# Nanobody variants against a guanylate cyclase domain-containing protein

The target is a guanylate cyclase domain-containing protein from unclassified Elusimicrobiota.

Target sequence: MRKKTGGMTTKQFFGLVRGRNARNAAAVDARINKACGAELTVVSCDSSGFSRKTHEHGIIEFMDNMVKCHDALEKIVARHDGITLSDKADNLMLTFAEPLKAAACCIEMHRWLKRRNRSVPERKKYNICVGIHHGPLLRFADDAYGPAVNVAFKLGEDVAGKDDLMITGQVNEIIKKKFRTDYSRHVTIGGVTFDVYKVKYR

Starting nanobody, numbered sequentially along its chain: EVQLVESGGGLVQPGGSLTLSCAASGSIDFPYNMAWYRQAPGKKRELVAGIVFVGKAIYADSVKGRFTISRDNAKNSVYLQMNSLRAEDTAVYYCAVQGGFDDEPDHWGQGTLVTVSS

This is the structural model for those sequences.
Amino acid sequence: MRKKTGGMTTKQFFGLVRGRNARNAAAVDARINKACGAELTVVSCDSSGFSRKTHEHGIIEFMDNMVKCHDALEKIVARHDGITLSDKADNLMLTFAEPLKAAACCIEMHRWLKRRNRSVPERKKYNICVGIHHGPLLRFADDAYGPAVNVAFKLGEDVAGKDDLMITGQVNEIIKKKFRTDYSRHVTIGGVTFDVYKVKYR
Amino acid sequence: EVQLVESGGGLVQPGGSLTLSCAASGSIDFPYNMAWYRQAPGKKRELVAGIVFVGKAIYADSVKGRFTISRDNAKNSVYLQMNSLRAEDTAVYYCAVQGGFDDEPDHWGQGTLVTVSS
Repeated sequence: MRKKTGGMTTKQFFGLVRGRNARNAAAVDARINKACGAELTVVSCDSSGFSRKTHEHGIIEFMDNMVKCHDALEKIVARHDGITLSDKADNLMLTFAEPLKAAACCIEMHRWLKRRNRSVPERKKYNICVGIHHGPLLRFADDAYGPAVNVAFKLGEDVAGKDDLMITGQVNEIIKKKFRTDYSRHVTIGGVTFDVYKVKYR
Repeated sequence: EVQLVESGGGLVQPGGSLTLSCAASGSIDFPYNMAWYRQAPGKKRELVAGIVFVGKAIYADSVKGRFTISRDNAKNSVYLQMNSLRAEDTAVYYCAVQGGFDDEPDHWGQGTLVTVSS
């Protein structure tokens, strides 16, 4: 984390991959891994009720409300040393150096949304579904790929409900010293089974 | 219940230094943020510095470069190092626990007086 050299875009990455062959594979792989390889905590924040609310109230009104909430959440992310790597459609992808910062940040984001929602009408309430995993990935200037990303997104999109904070066992082993967590279930992603926990918060 | 106990206030000359300390005890919901506020006579209470549970500190513009907030999570304690003190820093300083810095603190200490005077 002390030295970051990740200026490579996804376009540049795919250019290198298209030029990869049997003779240069080791050199290409070393260059990509040196420039983009990382072990990070990935957070997926999915908008709760996106399809239903866009159908009921229109996509422009929903996006207006969502963007304003995301702007506020990104300030919270920055205060916890997180990076908002992607903000598109109904999802935020965040990265953190370590799981403790990610978990503390996500709880503050949920708390902020809860308080904000008390002062707006039902149609303007906004909630997120959050998944966290920590592991290896390739990080680019404009995106990230890898198993850690896939797992975090599965949790945020398919496992976490409204206002949930769902984490894998790897994240739980680090944060359970400070946070209350309950076992939820196991989930299979790409043929690998992960234990999943729910973080308890007020 | 949560209790916050401040210490370290007192009388100091302009240009001097003080360190304020605050220890939190009781059942605190993790994670929590800690902050120092101050209230001068006839003025509203204002945020001086805040620090998230794991992350960055924030400072009021009037104290940037002179004050440093830090915390010791093992002791549930927060500290404010105040250097290059000025007359306008005279106030009662309050320790606070809160969920976010845009929100009202959940808990306040009793306050400790800092007087900067010749």

Every structure here, and every gain, loss or tie, is computed rather than measured.

## 1. D29E+P31Y

What happens when the nanobody's CDR1 takes D29E+P31Y? This variant is predicted to bind more weakly than its parent, the starting design. The acid lengthens and the proline becomes a bulky aromatic, but neither design can be placed reliably on the target, so contacts offer no explanation.

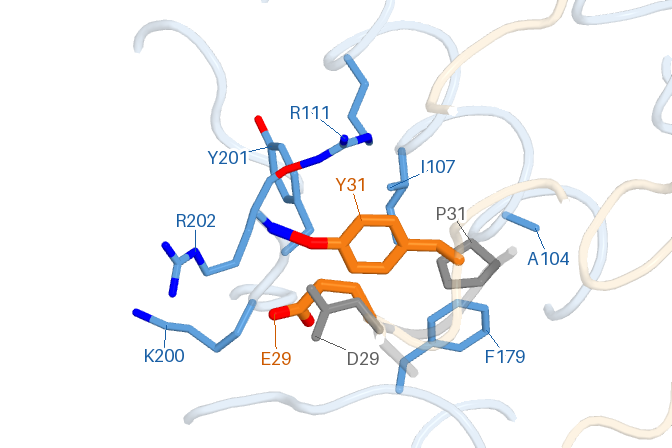
D29E+P31Y near target I107, R111, F179 and R202, with old side chains gray, new ones orange and target residues blue. These views use one predicted model apiece and draw its polar contacts as dashes; the description keeps to bonds found in a majority of the models.

## 2. P31G

And P31G by itself? A weaker binder is expected, so the starting design remains the parent. Glycine may loosen a loop that proline stiffens, though there is no dependable model of the complex to check this against.

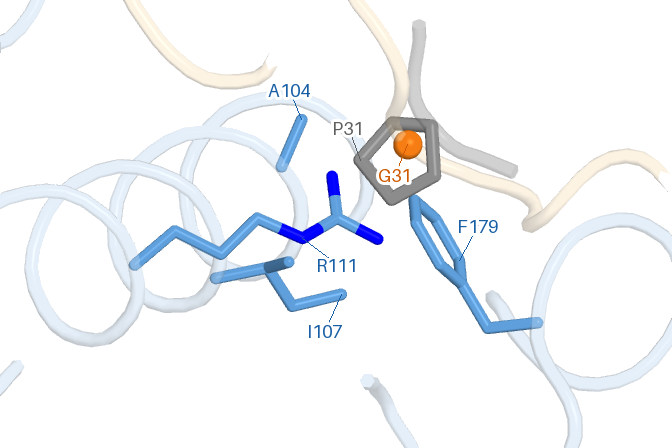
P31G beside target A104, I107, R111 and F179.

## 3. G100S

What does G100S do in CDR3? It is predicted to bind far more tightly, and the variant becomes the parent. The nanobody now has a well-defined placement, with its S100 resting against the target's helical E108 and hydrogen bonding to it. A small hydroxyl suits a carboxylate partner, and replacing glycine may also steady the loop.

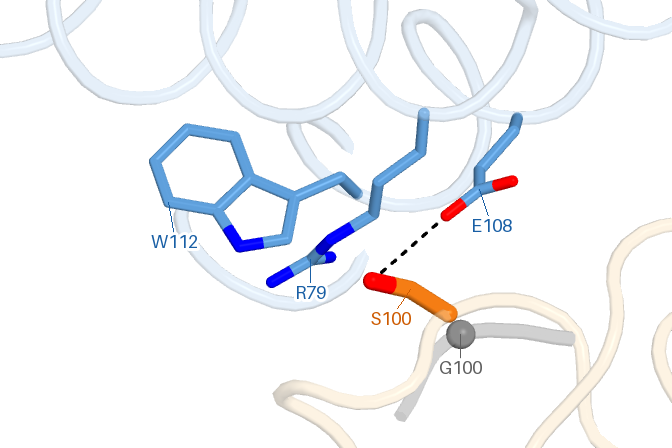
G100S with target R79, E108 and W112.

## 4. P31M+F101Y

How does P31M+F101Y, spanning CDR1 and CDR3, compare? It is expected to be a much weaker binder and is dropped. The parent's P31 nestles against target A104, I107 and F179 and makes a backbone hydrogen bond to R111, while its F101 only grazes target R79 and E108. The variant has no reliable placement. Losing proline's compact fit is a plausible cause, but the substitutions cannot be separated.

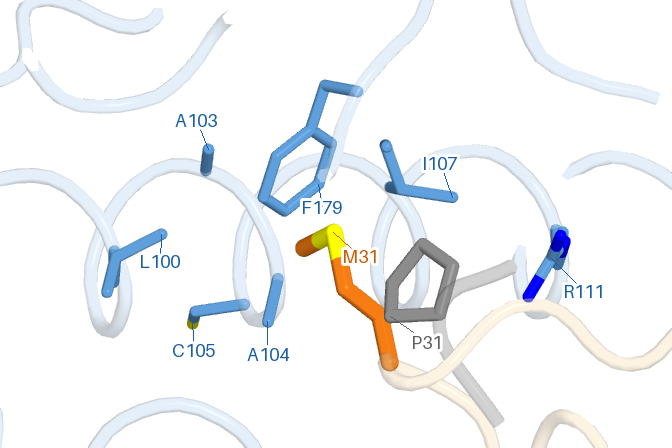
P31M laid onto the parent's pose, among target A104, I107, R111 and F179.

## 5. D29N+D103E

What if the acids change, with D29N+D103E in CDR1 and CDR3? Predicted binding is far weaker, so the parent stays. Its D29 forms a salt bridge with target R202 and a backbone hydrogen bond to R111, and its D103 pairs with target R115. The variant no longer settles convincingly on the target, perhaps through the lost charge, the longer acid or both.

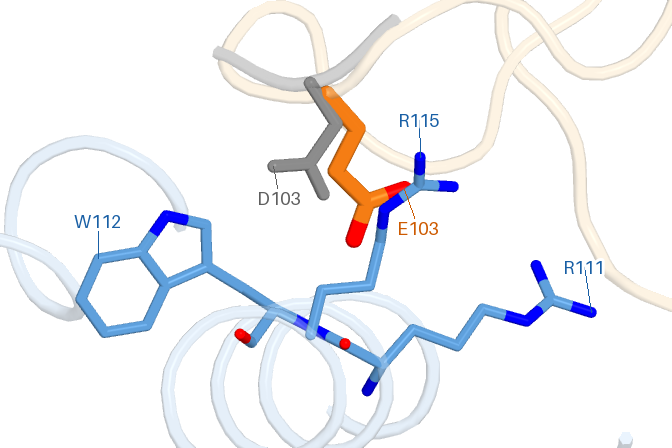
D103E laid onto the parent's pose, near target R111, W112 and R115.

## 6. P31W+N33Y

How do the CDR1 aromatics of P31W+N33Y fare? This variant is predicted to bind much more weakly and is set aside. In the parent, P31 occupies the target's nonpolar patch and N33 hydrogen bonds to target E108. The variant's position is uncertain, and large rings may crowd either site.

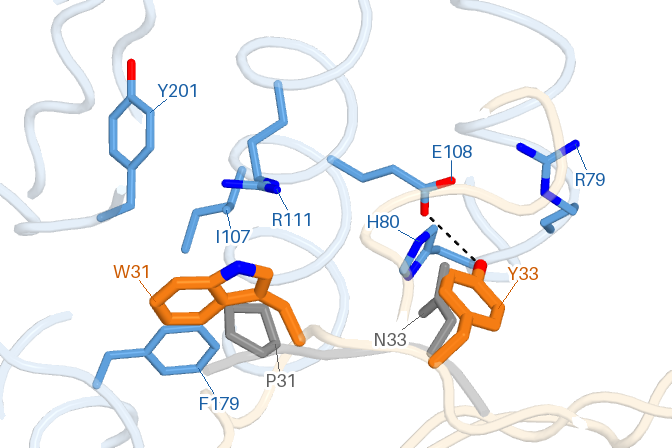
P31W+N33Y with target R79, H80, I107, E108 and F179.

## 7. D29S+S100G

What follows from D29S+S100G, in CDR1 and CDR3? A far weaker binder is expected, and the parent is kept. Gone are the acid that pairs with target R202 and the hydroxyl that bonds to target E108, along with any clear placement. Variant 3 suggests that returning to glycine could account for much of this, leaving the effect of D29S unknown.

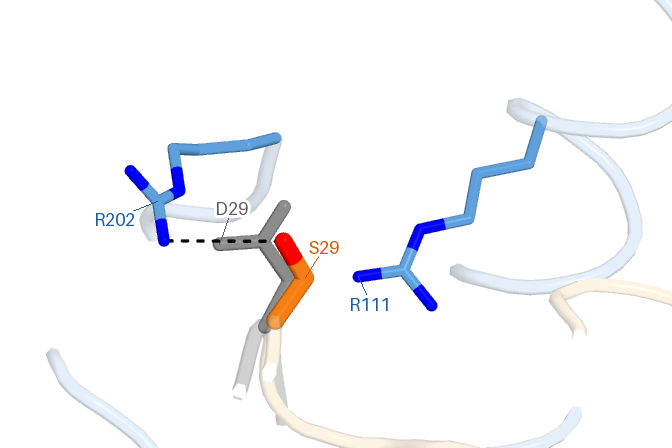
D29S beside target R111 and R202.

## 8. F53Y+E104D

Where does F53Y+E104D, in CDR2 and CDR3, lead? It is predicted to bind more tightly, and both substitutions carry forward. Binder F53 brushes target A104, whereas Y53 also reaches K178. The binder's acid at 104 skims target R115 at either length. Such light contacts do not clearly explain the gain or show which substitution provides it.

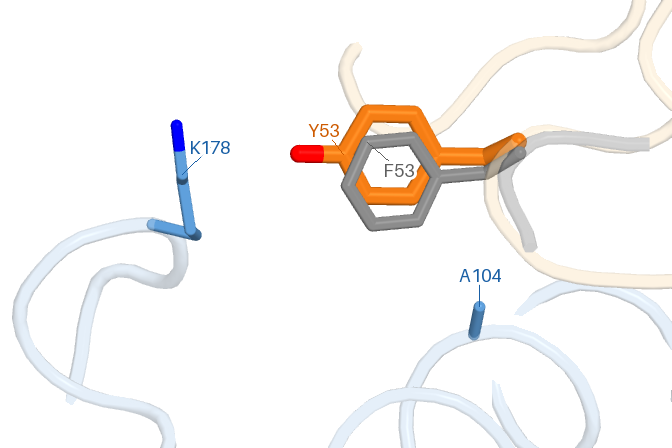
F53Y near target A104 and K178.

## 9. P31E

What about a charge in CDR1, through P31E? The variant is expected to be a much weaker binder, so proline stays. Its contacts with target A104, I107, F179 and R111 give way to an uncertain arrangement. Burying a carboxylate in a nonpolar patch is costly, but since glycine and the variants with larger residues also lose ground, proline's shape and rigidity probably matter too.

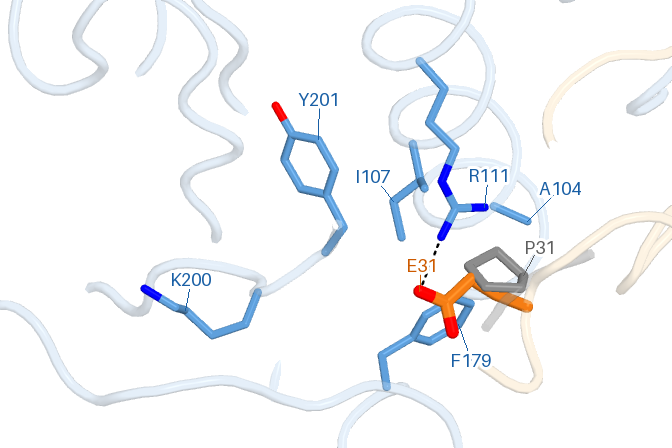
P31E among target A104, I107, R111 and F179.

## 10. V52T+V54I

How does CDR2 respond to V52T+V54I? Weaker binding is predicted, and neither substitution is kept. Binder V52 lies against target R79 and H80, while T52 retains only a glancing contact with H80. Binder V54 meets target K101, and I54 adds L100, A104 and F179.

The interface also shifts elsewhere. Binder F30 gains a backbone hydrogen bond with target R202 but leaves K178, binder P31 trades target A104 for Y201, and binder I58 reaches target R79. Binder N33 loses its hydrogen bond to target E108. The added contacts apparently do not repay those lost.

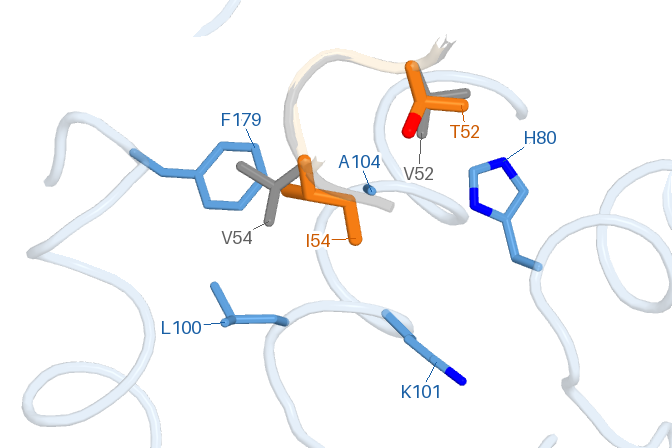
V52T+V54I with the parent laid onto the new pose, near target H80, L100, K101, A104 and F179.

## 11. F101L+D103N

What comes of F101L+D103N within CDR3? This variant is expected to be a far stronger binder and becomes the parent. Binder L101 keeps phenylalanine's contact with target R79 and adds a backbone hydrogen bond to E108. Binder N103 lies against target R115 as the aspartate does, and binder I58 now meets target R79. The smaller leucine may let the backbone approach E108, though neither substitution is tested alone.

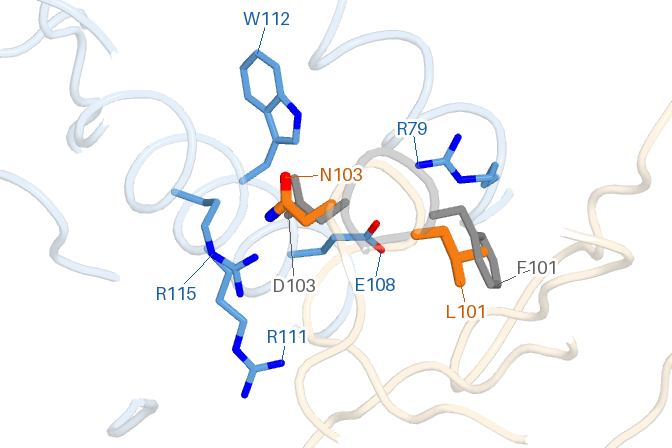
F101L+D103N with target R79, E108 and R115.

## 12. L101T+N103D

And L101T+N103D at those same positions? It is predicted to bind far more weakly, leaving the parent in place. Binder T101 keeps the backbone bond to target E108 but replaces leucine's packing against R79 with a hydrogen bond. Binder D103 stays against target R115 and adds a salt bridge. These polar gains do not explain the loss. Possibly they fail to offset the cost of shedding water and giving up leucine's nonpolar contact.

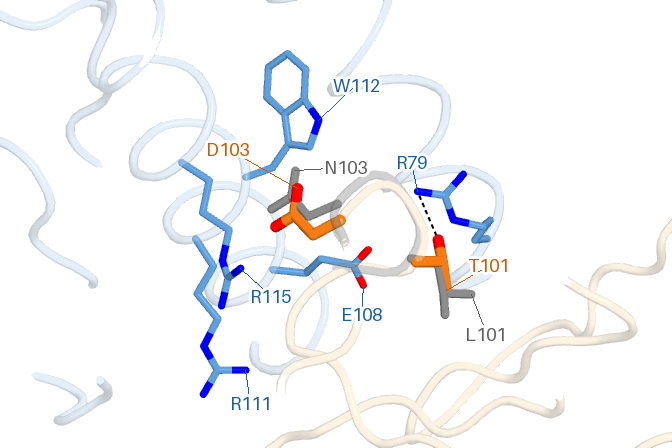
L101T+N103D near target R79, E108 and R115.

## 13. D104N

What is the effect of D104N in CDR3? Predicted binding is about the same, and the parent keeps D104. Either residue hydrogen bonds to target R115 through the backbone, which may be why the side chain's charge matters little.

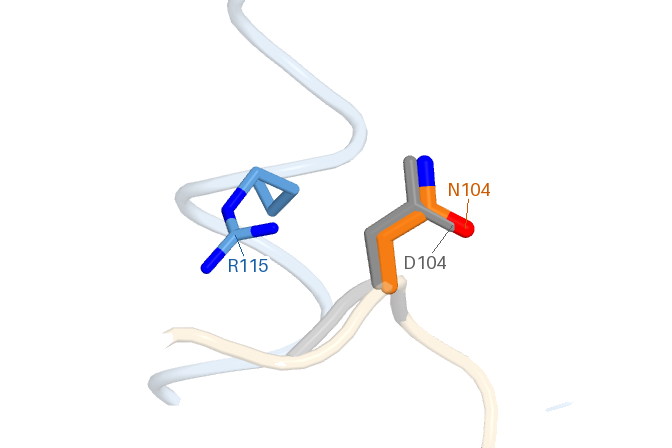
D104N beside target R115.

## 14. S100R

How does S100R sit in CDR3? A much weaker binder is expected, so serine remains. The parent's S100 hydrogen bonds to target E108 and tucks against E108 and W112, whereas the variant has no trustworthy placement. Arginine could in principle pair with glutamate, but it is probably too large for this space.

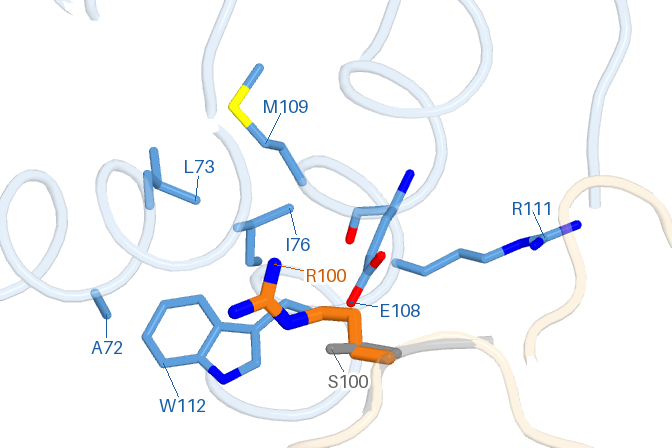
S100R laid onto the parent's pose, among target I76, E108, M109 and W112.

## 15. F30N+D104Y

What happens with F30N+D104Y, in CDR1 and CDR3? The variant is predicted to bind much more weakly and is not kept. The parent's F30 leans on target K178 and F179 with a backbone hydrogen bond to R111, and its D104 bonds to target R115. The variant cannot be positioned with confidence. Losing the aromatic packing is a reasonable suspect, although tyrosine's bulk at 104 could contribute.

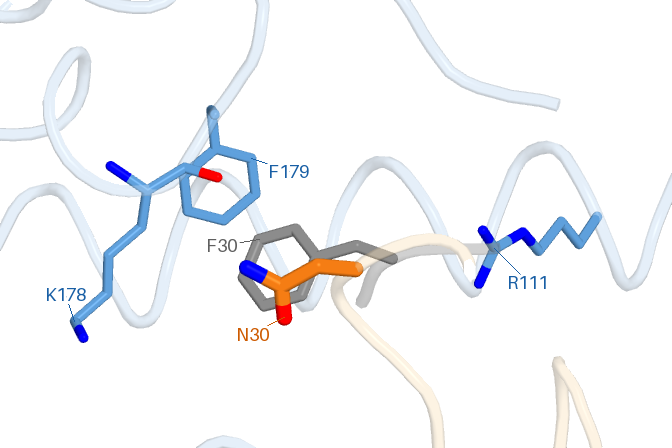
F30N laid onto the parent's pose, near target R111, K178 and F179.

## What this target wants from a binder

The best design overall is variant 11, carrying F53Y+G100S+F101L+D103N+E104D. It has a confidently modelled interface and is expected to be a far stronger binder than the start.

Its sequence: EVQLVESGGGLVQPGGSLTLSCAASGSIDFPYNMAWYRQAPGKKRELVAGIVYVGKAIYADSVKGRFTISRDNAKNSVYLQMNSLRAEDTAVYYCAVQGSLDNDPDHWGQGTLVTVSS

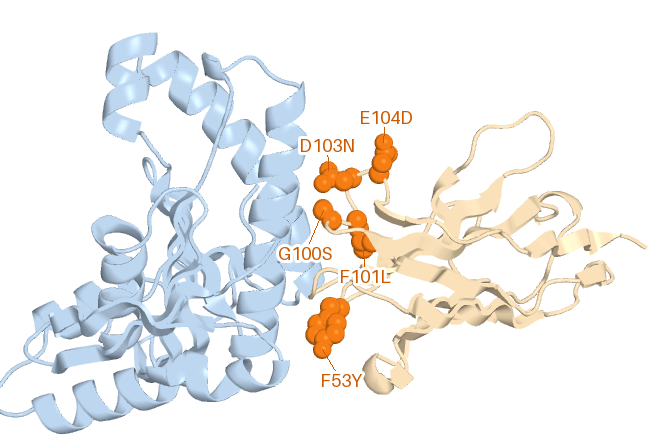
The whole final complex, with the target pale blue, the binder pale orange and side chains that differ from the start as orange spheres.

The predictions favor compact side chains and hydrogen bonds around the target's helical E108. A small hydroxyl at binder position 100 has the clearest support, since serine far outperforms both glycine and arginine. Binder N33 and the backbone of L101 also bond to E108. Leucine at 101 with asparagine at 103 is favored as a pair, as is tyrosine at 53 with aspartate at 104.

Nonpolar packing supports these bonds. In CDR1, the models favor rigid P31 against target A104, I107 and F179, and aromatic F30 against target K178 and F179. In CDR2, V52 and I58 meet target R79, and V54 meets target L100 and K101. The modelled salt bridges join binder D29, K56, D102 and D106 to target R202, D81, R79 and R115, respectively, though none is tested in isolation. Charge at binder position 104 appears dispensable.

The predictions argue against replacing P31 or S100. With less certainty, because the substitutions come in pairs, they also disfavor removing the acid at binder position 29, adding bulk at 33, and putting small polar residues at 30, 52 or 101, even where an extra hydrogen bond results.